This walk-through concerned a DUF1292 domain-containing protein from Eubacteriales, and a small helical protein designed to bind it. None of the structures or binding verdicts below came from an experiment: all were computed by structure prediction.

Target sequence: MLEIKTSSGFEIEINEQVLDNMELIDALSELEDNEFAISKVTLLVLGKEGKKRLYDHLRREDGTVPVQKVADEIGEIFTSQTGEAGKN

Starting binder sequence: SELSEEDREILRQMQEGMEEARKKHEERIKEMEENGASEEEIERAKRRFSNFMLLNAAKIYLFVKENLQ

Computed backbone of the complex, before any changes:
């Protein structure tokens, strides 16, 4: 299990196997040409419950969830899992 | 496992490129605001940039995982 804490304070544990998943690669490839694929990427990384928790974490006072902040949070997960190897 | 010295330098350059892209994006947003861009134009630029950064973060992650020894 990977323990994730993003700069916004979002916390979640995810199975590292979700990041080794060809369906996630397919969804990322789709995202290059289709902004709506961010929904699939989010589901594949966080799962159904995790996706809901992220949306609730980012939800504005008016009840909407900012699309760009969802993408920022998922990007932080990849960055967090990369950064330790580059230190030396 | 760790990256080779060569791969660590590549990683550093990729990360520096992302940081430079972020700074240029922030400058571009400020320019759009000064030039009176609509809220929708600014929001669209932010969405596109966030997706771009996510895709590159994923590519860098895969680079690291594929080259650990």
């Amino acid at each position: 299990m990977l323990e994730i804490k993003t700069s916004s304070g979002f916390e979640i544990e995810i199975n590292e196997q979700v990041l080794d998943n060809m369906e996630l690669i397919d969804a990322l490839s789709e995202l290059e040409d289709n902004e709506f694929a961010i929904s699939k990427v989010t589901l594949l990384v966080l799962g159904k419950e995790g996706k809901k928790r992220l949306y609730d974490h980012l939800r504005r006072e008016d009840g909407t969830v900012p699309v760009q902040k969802v993408a920022d949070e998922i990007g932080e997960i990849f960055t967090s899992q990369t950064g330790e190897a580059g230190k030396n | 496992s760790e990256l080779s010295e060569e791969d660590r330098e590549i990683l550093r350059q990729m990360q520096e490129g992302m940081e430079e892209a972020r700074k240029k994006h922030e400058e571009r947003i400020k320019e759009m605001e000064e030039n009176g861009a609509s809220e929708e134009e600014i929001e669209r630029a932010k969405r596109r940039f966030s997706n771009f950064m996510l895709l590159n973060a994923a590519k860098i992650y895969l680079f690291v995982k594929e080259n650990l020894q």

The site posed a mixed chemical problem. Part of the target's surface was greasy, with Leu19, Ile25, Leu28, Leu31, Ala71, Ile74 and Phe78 available for packing. Close by lay polar and acidic groups: Glu32, Glu35, Gln68, Asp72 and Gln81. A binder had to bury oily side chains against the first group while offering suitable partners to the second, all from neighboring positions on one surface.

The starting binder met the target mainly through its second helix. Its Leu54, Leu55 and Leu62 packed on the greasy part, Arg47 and Lys59 formed salt bridges with target Glu35 and Glu32, and Ser50 hydrogen-bonded near target Gln68 and Asp72. This design was the first reference. Each mutant was compared with the reference of the moment, and replaced it only if predicted to bind better.

### Mutant 1: p.Ser50Asp/p.Ile60Val

Both mutations lay in the binder's helix 2. Ser50 packed on target Gln68, hydrogen-bonded to that residue's backbone, and hydrogen-bonded to target Asp72. Ile60 made only slight contact with target Thr82.

Together, p.Ser50Asp/p.Ile60Val was predicted to weaken binding to the target by a large margin, and the reference stayed.

Asp50 still packed on Gln68, but both hydrogen bonds were gone and its negative charge sat close to that of Asp72. Val60 now packed on Thr82. Repulsion between the two acids was a likely contributor.

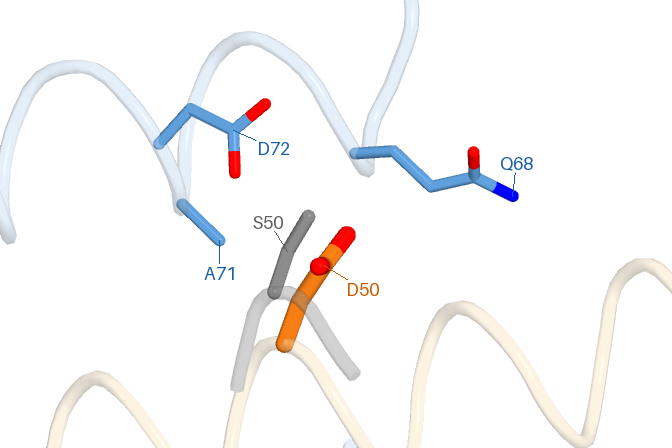
Close-up of p.Ser50Asp, with the old side chain in gray, the new one in orange, and target residues Gln68, Ala71 and Asp72 in blue. In every panel, a dashed line is a polar contact in that particular model; the description keeps to bonds found in a majority of the models.

### Mutant 2: p.Arg47Thr/p.Ser50Asn

Arg47, in helix 2, formed a salt bridge with target Glu35 and packed on target Val67 and Gln68. Ser50 had the same role as before, bonding to Gln68 and Asp72.

Of the two, the reference and the p.Arg47Thr/p.Ser50Asn variant, the predicted better binder was the reference, by far.

Thr47 only grazed Glu35, Val67 and Gln68. Asn50 kept the hydrogen bond to the backbone of Gln68 but lost the one to Asp72. Thr is short and uncharged, so losing the salt bridge probably hurt, though the pair could not be separated.

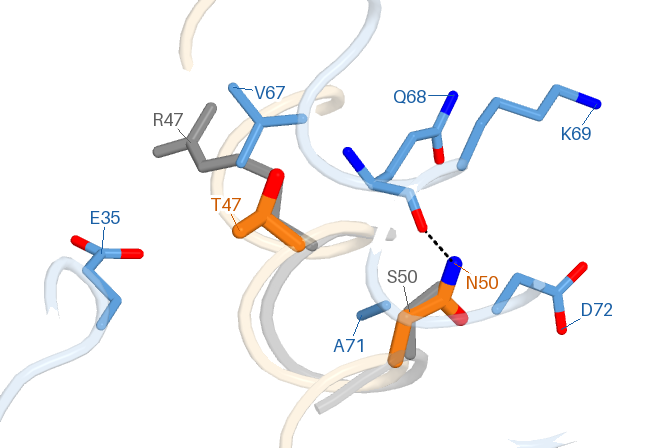
Close-up of p.Ser50Asn and p.Arg47Thr, with target residues Glu35, Val67, Gln68, Lys69, Ala71 and Asp72.

### Mutant 3: p.Arg48Gln/p.Ser50Thr/p.Tyr61Phe

All three positions were in helix 2. Arg48 had no steady partner on the target, Ser50 held its bonds to Gln68 and Asp72, and Tyr61 packed on target Leu19, Phe78 and Gln81.

Within the binding region of the binder, p.Arg48Gln/p.Ser50Thr/p.Tyr61Phe was predicted to disfavor binding strongly. The reference stayed.

The model could not place this mutant on the target with any confidence, so there were no new contacts to read, and the fault could not be assigned to one mutation.

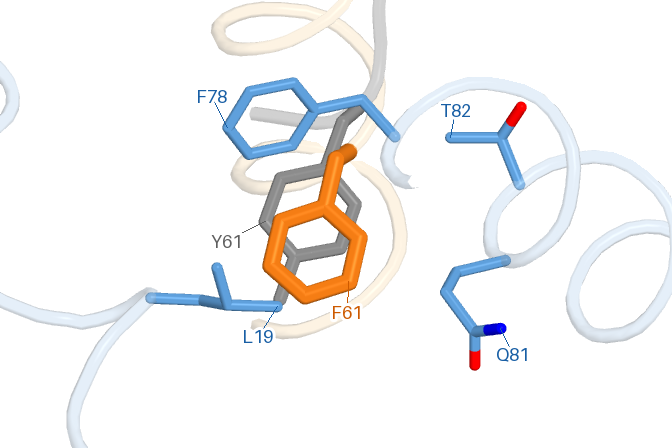
Close-up of p.Tyr61Phe, with target residues Leu19, Phe78, Gln81 and Thr82.

### Mutant 4: p.Leu11Arg/p.Ser50Asn/p.Leu54Val

Leu11, in helix 1, lightly touched target Thr82 and Gly86. In helix 2, Ser50 bonded to Gln68 and Asp72, while Leu54 packed on target Ala71, Ile74 and Gly75.

Mutation: p.Leu11Arg/p.Ser50Asn/p.Leu54Val. Predicted binding call: far weaker than the reference, which was retained.

Arg11 gained a hydrogen bond to the backbone of Thr82, and elsewhere the binder's Arg44 formed a salt bridge with Glu35. Against that, Asn50 kept only light contacts, and Val54 packed on Leu31, Ile38 and Ala71 but no longer on Ile74 or Gly75. The shorter Val probably filled this part of the site less well.

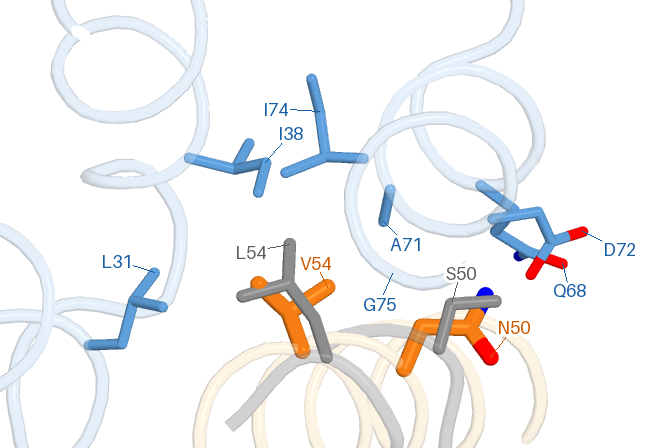
Close-up of p.Leu54Val and p.Ser50Asn, with target residues Leu31, Ile38, Gln68, Ala71, Asp72, Ile74 and Gly75.

### Mutant 5: p.Ser50Val/p.Leu54Asn/p.Ala58Val

These helix 2 mutations touched three contact positions: Ser50 with its hydrogen bonds, Leu54 on Ala71, Ile74 and Gly75, and Ala58, which packed on target Leu28 and Phe78.

The combination p.Ser50Val/p.Leu54Asn/p.Ala58Val was predicted to weaken binding to the target greatly, leaving the reference in place.

No reliable placement emerged, so the new contacts were unknown. The swap of polarity may have mattered: Val50 could not hydrogen-bond through its side chain, and Asn54 put a polar group where an oily one had packed.

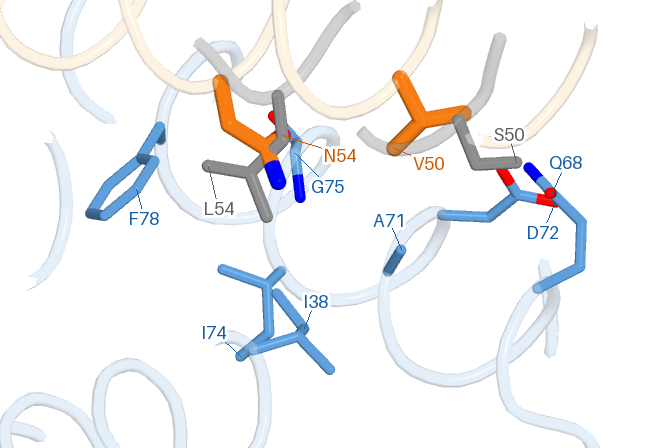
Close-up of p.Leu54Asn and p.Ser50Val, with target residues Ile38, Gln68, Ala71, Asp72, Ile74, Gly75 and Phe78.

### Mutant 6: p.Glu2Thr/p.Ile60His/p.Tyr61Leu

Glu2, in the loop at the start of the binder, brushed target Asn88. Ile60 brushed Thr82, and Tyr61 packed on Leu19, Phe78 and Gln81.

Between the reference and p.Glu2Thr/p.Ile60His/p.Tyr61Leu, the reference was predicted to be the better binder, by a plain margin.

Thr2 now packed on Asn88, and His60 still made only slight contact. Leu61 kept all three of Tyr61's packing partners, and its backbone hydrogen-bonded to Thr82. The contacts therefore did not explain the loss; the missing aromatic ring and hydroxyl of Tyr61 were possible causes.

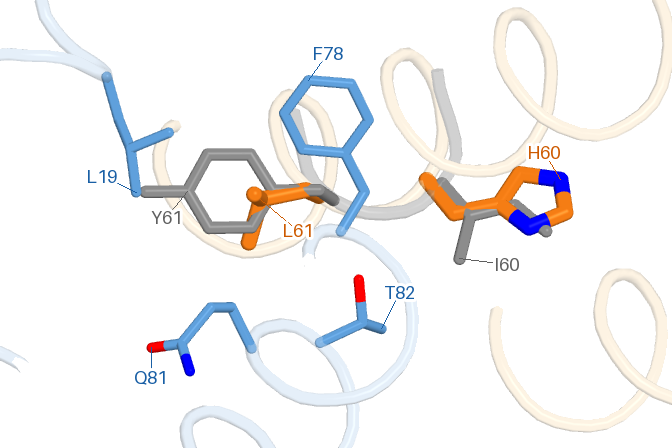
Close-up of p.Tyr61Leu and p.Ile60His, with target residues Leu19, Phe78, Gln81 and Thr82.

### Mutant 7: p.Glu43Phe/p.Leu54Ile/p.Ala58Ile

Glu43, in helix 2, had no steady contact with the target. Leu54 packed on Ala71, Ile74 and Gly75, and Ala58 on Leu28 and Phe78.

Within the binding region, p.Glu43Phe/p.Leu54Ile/p.Ala58Ile was predicted to disfavor binding by a large margin, and the reference was unchanged.

Again the model gave no trustworthy placement. All three replacements were oily, so greasiness alone was evidently not enough. The added bulk at position 58 was one plausible problem, but the mutations were not tested apart.

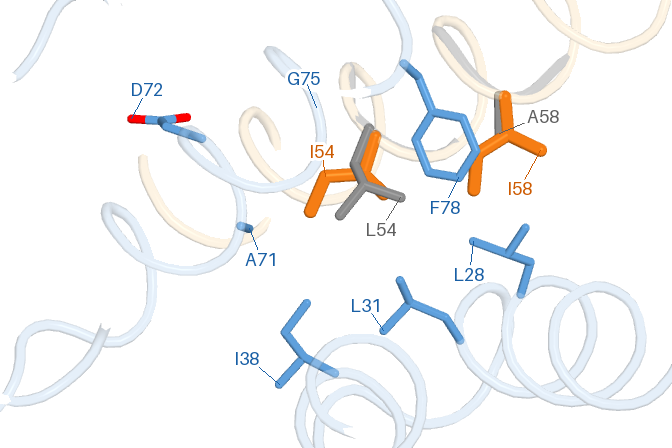
Close-up of p.Leu54Ile and p.Ala58Ile, with the variant laid onto the earlier design's pose and target residues Leu28, Leu31, Ile38, Ala71, Asp72, Gly75 and Phe78.

### Mutant 8: p.Ala58Val/p.Tyr61Phe

Here two helix 2 neighbors of target Phe78 changed together: Ala58, which also packed on Leu28, and Tyr61, which also packed on Leu19 and Gln81.

Mutation: p.Ala58Val/p.Tyr61Phe. Predicted binding call: plainly weakened relative to the reference, which stayed.

Val58 and Phe61 kept every partner of the residues they replaced. Elsewhere, Leu54 gained packing on Phe78 while Leu62 lost its packing on target Ile25. Phe differs from Tyr only by lacking the hydroxyl, so that loss, or the extra bulk of Val58, may have been responsible.

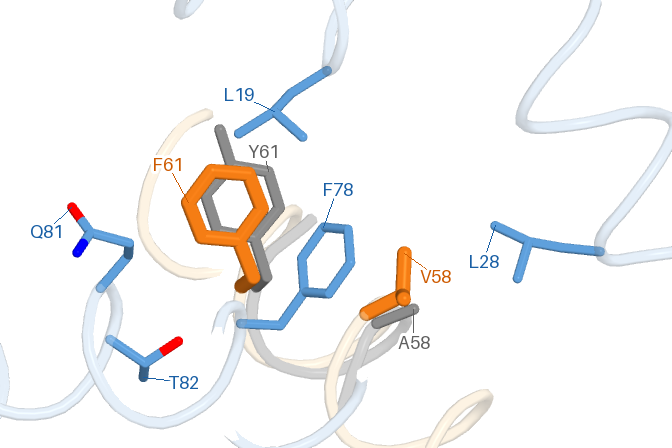
Close-up of p.Tyr61Phe and p.Ala58Val, with target residues Leu19, Leu28, Phe78, Gln81 and Thr82.

### Mutant 9: p.Glu2Asn/p.Leu62Tyr

Glu2, in the opening loop, only brushed Asn88. Leu62, in helix 2, packed on Ile25.

The pair p.Glu2Asn/p.Leu62Tyr was predicted to strengthen binding to the target by a plain margin. It became the new reference, so Asn2 and Tyr62 were carried forward.

Asn2 packed on Asn88 and hydrogen-bonded to it. Tyr62 kept the packing on Ile25, added Phe78, and hydrogen-bonded to the backbone of Leu19. An aromatic ring with a hydroxyl probably suited this partly oily, partly polar spot, though the share owed to each mutation was unknown.

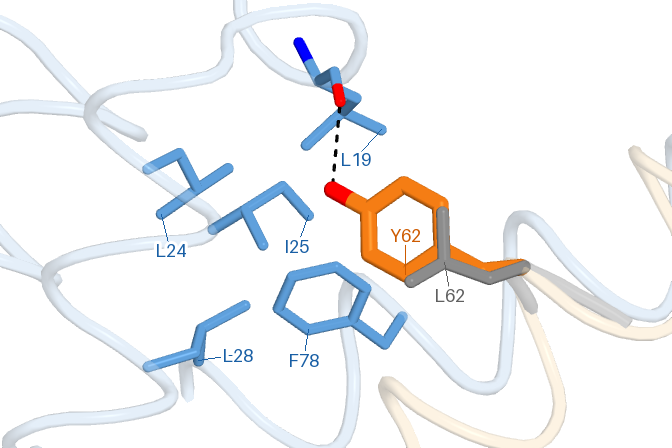
Close-up of p.Leu62Tyr, with target residues Leu19, Leu24, Ile25, Leu28 and Phe78.

### Mutant 10: p.Arg48Glu/p.Leu54His/p.Leu68Asn

In the new reference, Arg48 lightly touched Glu35. Leu54 packed on Leu31, Ala71, Ile74, Gly75 and Phe78. Leu68, in the loop at the binder's far end, lightly touched target Ala85.

Of the reference and p.Arg48Glu/p.Leu54His/p.Leu68Asn, the reference was predicted to bind far better.

The mutant had no dependable placement. A likely reason was polarity, since His54 replaced a purely oily side chain at a greasy contact, but Glu48 also put a negative charge in the neighborhood of Glu35.

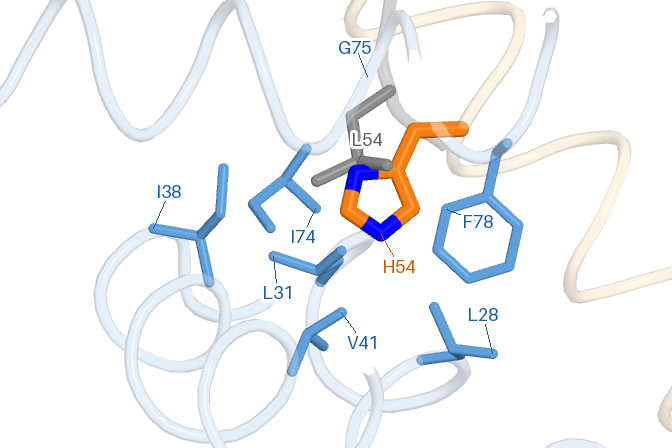
Close-up of p.Leu54His, with target residues Leu28, Leu31, Ile38, Val41, Ile74, Gly75 and Phe78.

### Mutant 11: p.Lys46Asn/p.Ser50Arg

Lys46, in helix 2, packed on Gln68. Ser50 still packed there too, with hydrogen bonds to the Gln68 backbone and to Asp72.

Within the binding region, p.Lys46Asn/p.Ser50Arg was predicted to disfavor binding strongly. The reference stayed.

Asn46 made only slight contact with Gln68. Arg50 packed on Val67, Gln68 and Ala71 but had neither of Ser50's hydrogen bonds, and Leu54 lost its packing on Ala71. Arg is much larger than Ser, and that size probably disturbed the local fit.

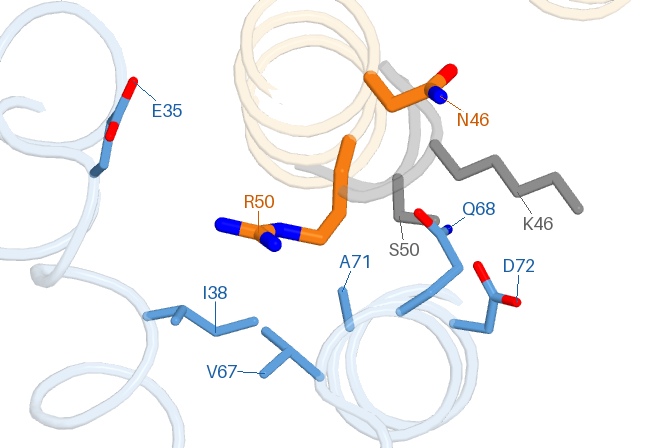
Close-up of p.Ser50Arg and p.Lys46Asn, with target residues Glu35, Ile38, Val67, Gln68, Ala71 and Asp72.

### Mutant 12: p.Leu54Glu/p.Ala57Val/p.Val64Ala

Leu54 packed on its five largely greasy partners, from Leu31 to Phe78. Ala57 packed on Gly75, and Val64, near the end of helix 2, on Ala85.

Mutation: p.Leu54Glu/p.Ala57Val/p.Val64Ala. Predicted binding call: far weaker than the reference, which was kept.

Once more no confident placement was available. Putting a charged Glu against an oily surface was probably costly, although the other two mutations could have contributed.

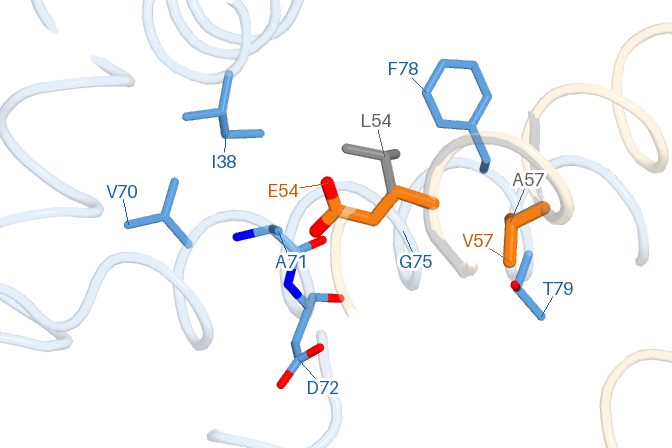
Close-up of p.Leu54Glu and p.Ala57Val, with the variant laid onto the earlier design's pose and target residues Ile38, Val70, Ala71, Asp72, Gly75, Phe78 and Thr79.

### Mutant 13: p.Arg48Lys/p.Leu55Val/p.Ala57Gln

Arg48 touched Glu35 lightly, Leu55 packed on Leu28, Leu31 and Glu32, and Ala57 packed on Gly75.

The change p.Arg48Lys/p.Leu55Val/p.Ala57Gln was predicted to leave binding to the target about the same, so the reference did not move.

Lys48 had no steady contact. Val55 lost Leu28 but kept Leu31 and Glu32, and Gln57 kept Gly75 while adding a hydrogen bond to target Thr79. Gains and losses may have roughly cancelled.

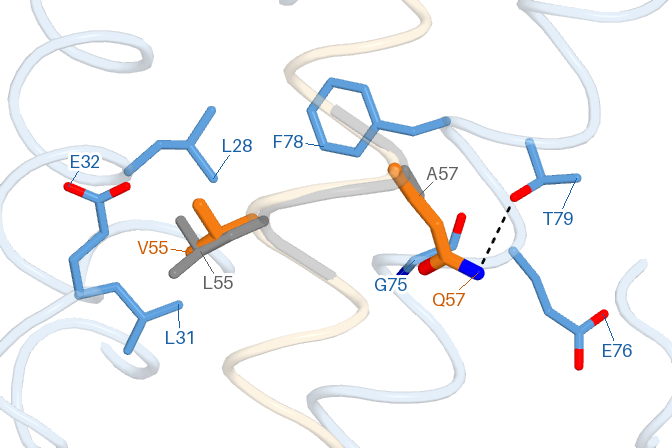
Close-up of p.Ala57Gln and p.Leu55Val, with target residues Leu28, Leu31, Glu32, Gly75, Glu76, Phe78 and Thr79.

### Mutant 14: p.Ile10Thr/p.Arg48Lys/p.Asn51Leu

Ile10, in helix 1, had no steady contact with the target. Arg48 brushed Glu35, and Asn51, in helix 2, packed on Leu31.

Of the reference and p.Ile10Thr/p.Arg48Lys/p.Asn51Leu, the variant was predicted to be the better binder, by a plain margin. It became the reference, carrying Thr10, Lys48 and Leu51 forward.

Thr10 still made no steady contact. Lys48 formed a salt bridge with Glu35, and Leu51 packed on Leu31, Glu35, Ile38 and Ala71. Ser50 lost its hydrogen bond to the Gln68 backbone. The oily Leu51 probably suited its greasy neighbors better than Asn, though it was not tested alone.

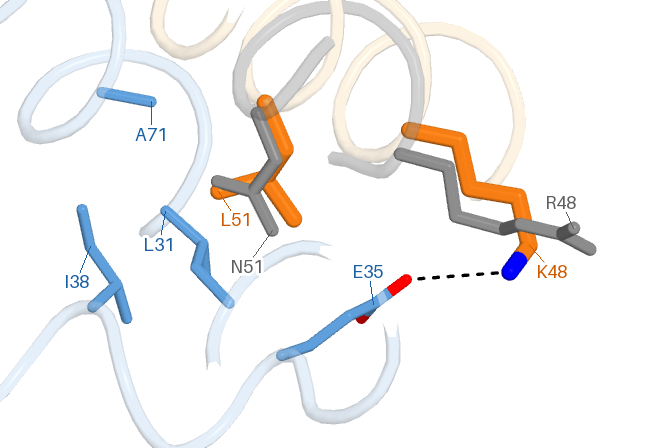
Close-up of p.Asn51Leu and p.Arg48Lys, with target residues Leu31, Glu35, Ile38 and Ala71.

### Mutant 15: p.Ala58Ile/p.Lys59Leu

Ala58 packed on Leu28 and Phe78. Beside it, Lys59 formed a salt bridge with Glu32.

Within the binding region, p.Ala58Ile/p.Lys59Leu was predicted to disfavor binding by a large margin, and the reference stayed.

Ile58 kept both partners, but Leu59 had no steady contact. The salt bridges from Glu43 to target Arg60 and from Lys48 to Glu35 also disappeared. Leu carries no charge to pair with Glu32, which probably mattered, as may have the bulk of Ile58.

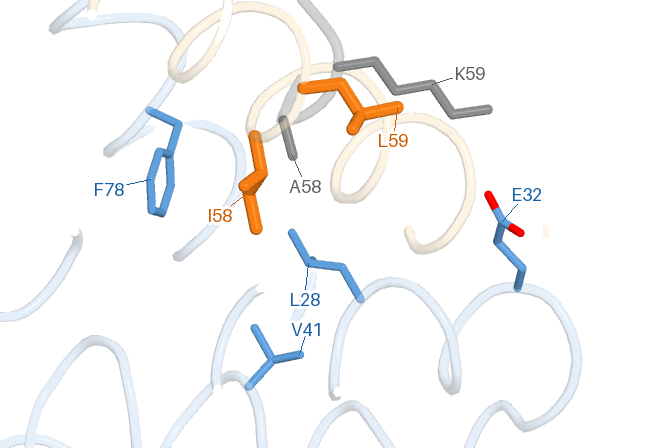
Close-up of p.Ala58Ile and p.Lys59Leu, with target residues Leu28, Glu32, Val41 and Phe78.

### Mutant 16: p.Glu43Gln/p.Lys48Thr/p.Leu68Ala

In the reference, Glu43 formed a salt bridge with Arg60, Lys48 formed one with Glu35, and Leu68 packed on Ala85.

Mutation: p.Glu43Gln/p.Lys48Thr/p.Leu68Ala. Predicted binding call: about unchanged relative to the reference, which was retained.

Gln43 brushed Gln68, Thr48 brushed Glu35, and Ala68 had no steady contact. Three contacts weakened with little predicted effect, perhaps because they lay at the margin of the interface.

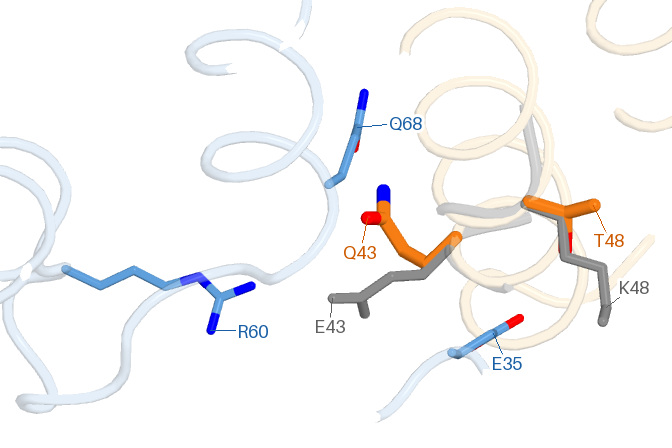
Close-up of p.Glu43Gln and p.Lys48Thr, with target residues Glu35, Arg60 and Gln68.

### Mutant 17: p.Glu5Pro/p.Ala57Gln

Glu5, in helix 1, had no steady contact with the target. Ala57 packed on Gly75.

Together, p.Glu5Pro/p.Ala57Gln was predicted to leave binding to the target about the same. The reference stayed.

Pro5 also made no steady contact. Gln57 again kept Gly75 and hydrogen-bonded to Thr79, while Leu68 lost its packing on Ala85. The extra hydrogen bond brought no clear predicted gain.

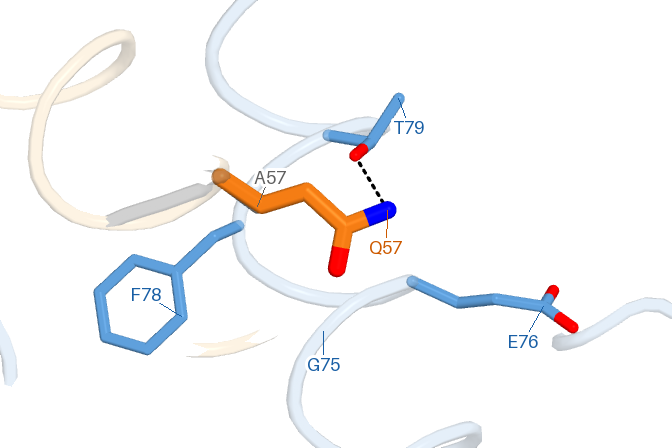
Close-up of p.Ala57Gln, with target residues Gly75, Glu76, Phe78 and Thr79.

### Mutant 18: p.Ala58Ser/p.Lys59Arg/p.Leu68Met

Ala58 packed on Leu28 and Phe78, Lys59 formed its salt bridge with Glu32, and Leu68 packed on Ala85.

Of the reference and p.Ala58Ser/p.Lys59Arg/p.Leu68Met, neither was predicted to be clearly the better binder, so the reference was kept.

Ser58 held both packing partners and Arg59 held the salt bridge, while Met68 only grazed Ala85. Ser is nearly as small as Ala, and Arg carries the same charge as Lys, which probably explained the tolerance.

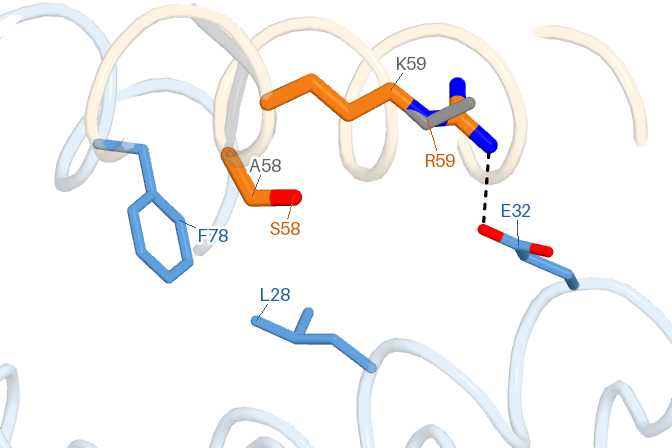
Close-up of p.Ala58Ser and p.Lys59Arg, with target residues Leu28, Glu32 and Phe78.

### The best design and what the target wanted

The overall best was the reference set by mutant 14. It differed from the start by p.Glu2Asn, p.Ile10Thr, p.Arg48Lys, p.Asn51Leu and p.Leu62Tyr, and was predicted to bind far better.

Final binder sequence: SNLSEEDRETLRQMQEGMEEARKKHEERIKEMEENGASEEEIERAKRKFSLFMLLNAAKIYYFVKENLQ

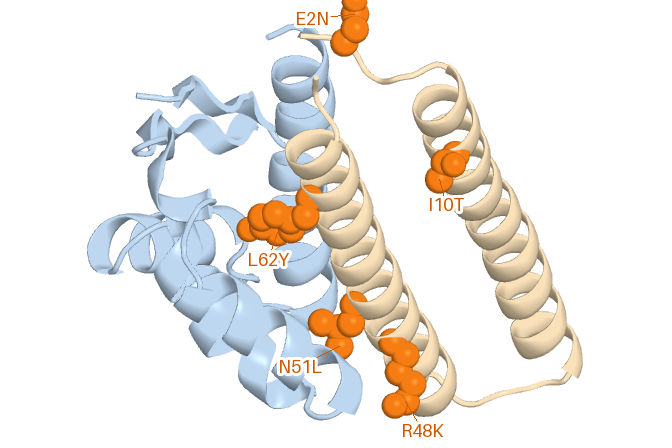
The whole final complex, with the target in pale blue, the binder in pale orange, and the side chains that differ from the start as orange spheres.

The predictions favored a binder whose second helix carried the interface. At its center, position 54 called for Leu: every mutant with Val, Ile, Asn, His or Glu there fell far behind, though always alongside other mutations. Leu51 extended this oily patch over target Leu31, Ile38 and Ala71. Position 55 was more forgiving, since a mutant with Val held level.

Position 50 favored the small, polar Ser, which kept its hydrogen bond to Asp72 in the final design. Mutants with Asp, Asn, Thr, Val or Arg there all did far worse, again never in isolation. Position 58 favored a small residue: Ser was tolerated, while Val and Ile appeared only in losing mutants. At position 57, Gln was tolerated twice, and Val appeared only in one losing combination.

Tyr served well at positions 61 and 62, where oily and polar target groups met. Phe and Leu at 61 came only with losses, while Tyr62 arrived in a winning pair. For the acidic residues, the predictions favored positive charge at 47, facing Glu35, and at 59, facing Glu32, where Arg did as well as Lys. Position 48 was less strict, because Thr was tolerated there once Leu51 was in place. Positions 43 and 68 also accepted some changes at little predicted cost.

The things to avoid, then, were polar or charged groups at position 54, bulk at position 58, negative charge facing Asp72, and loss of the positive charges facing Glu35 and Glu32. Because the mutations were nearly always tested in company, these lessons remained inferences for single-mutation tests and experiments to check.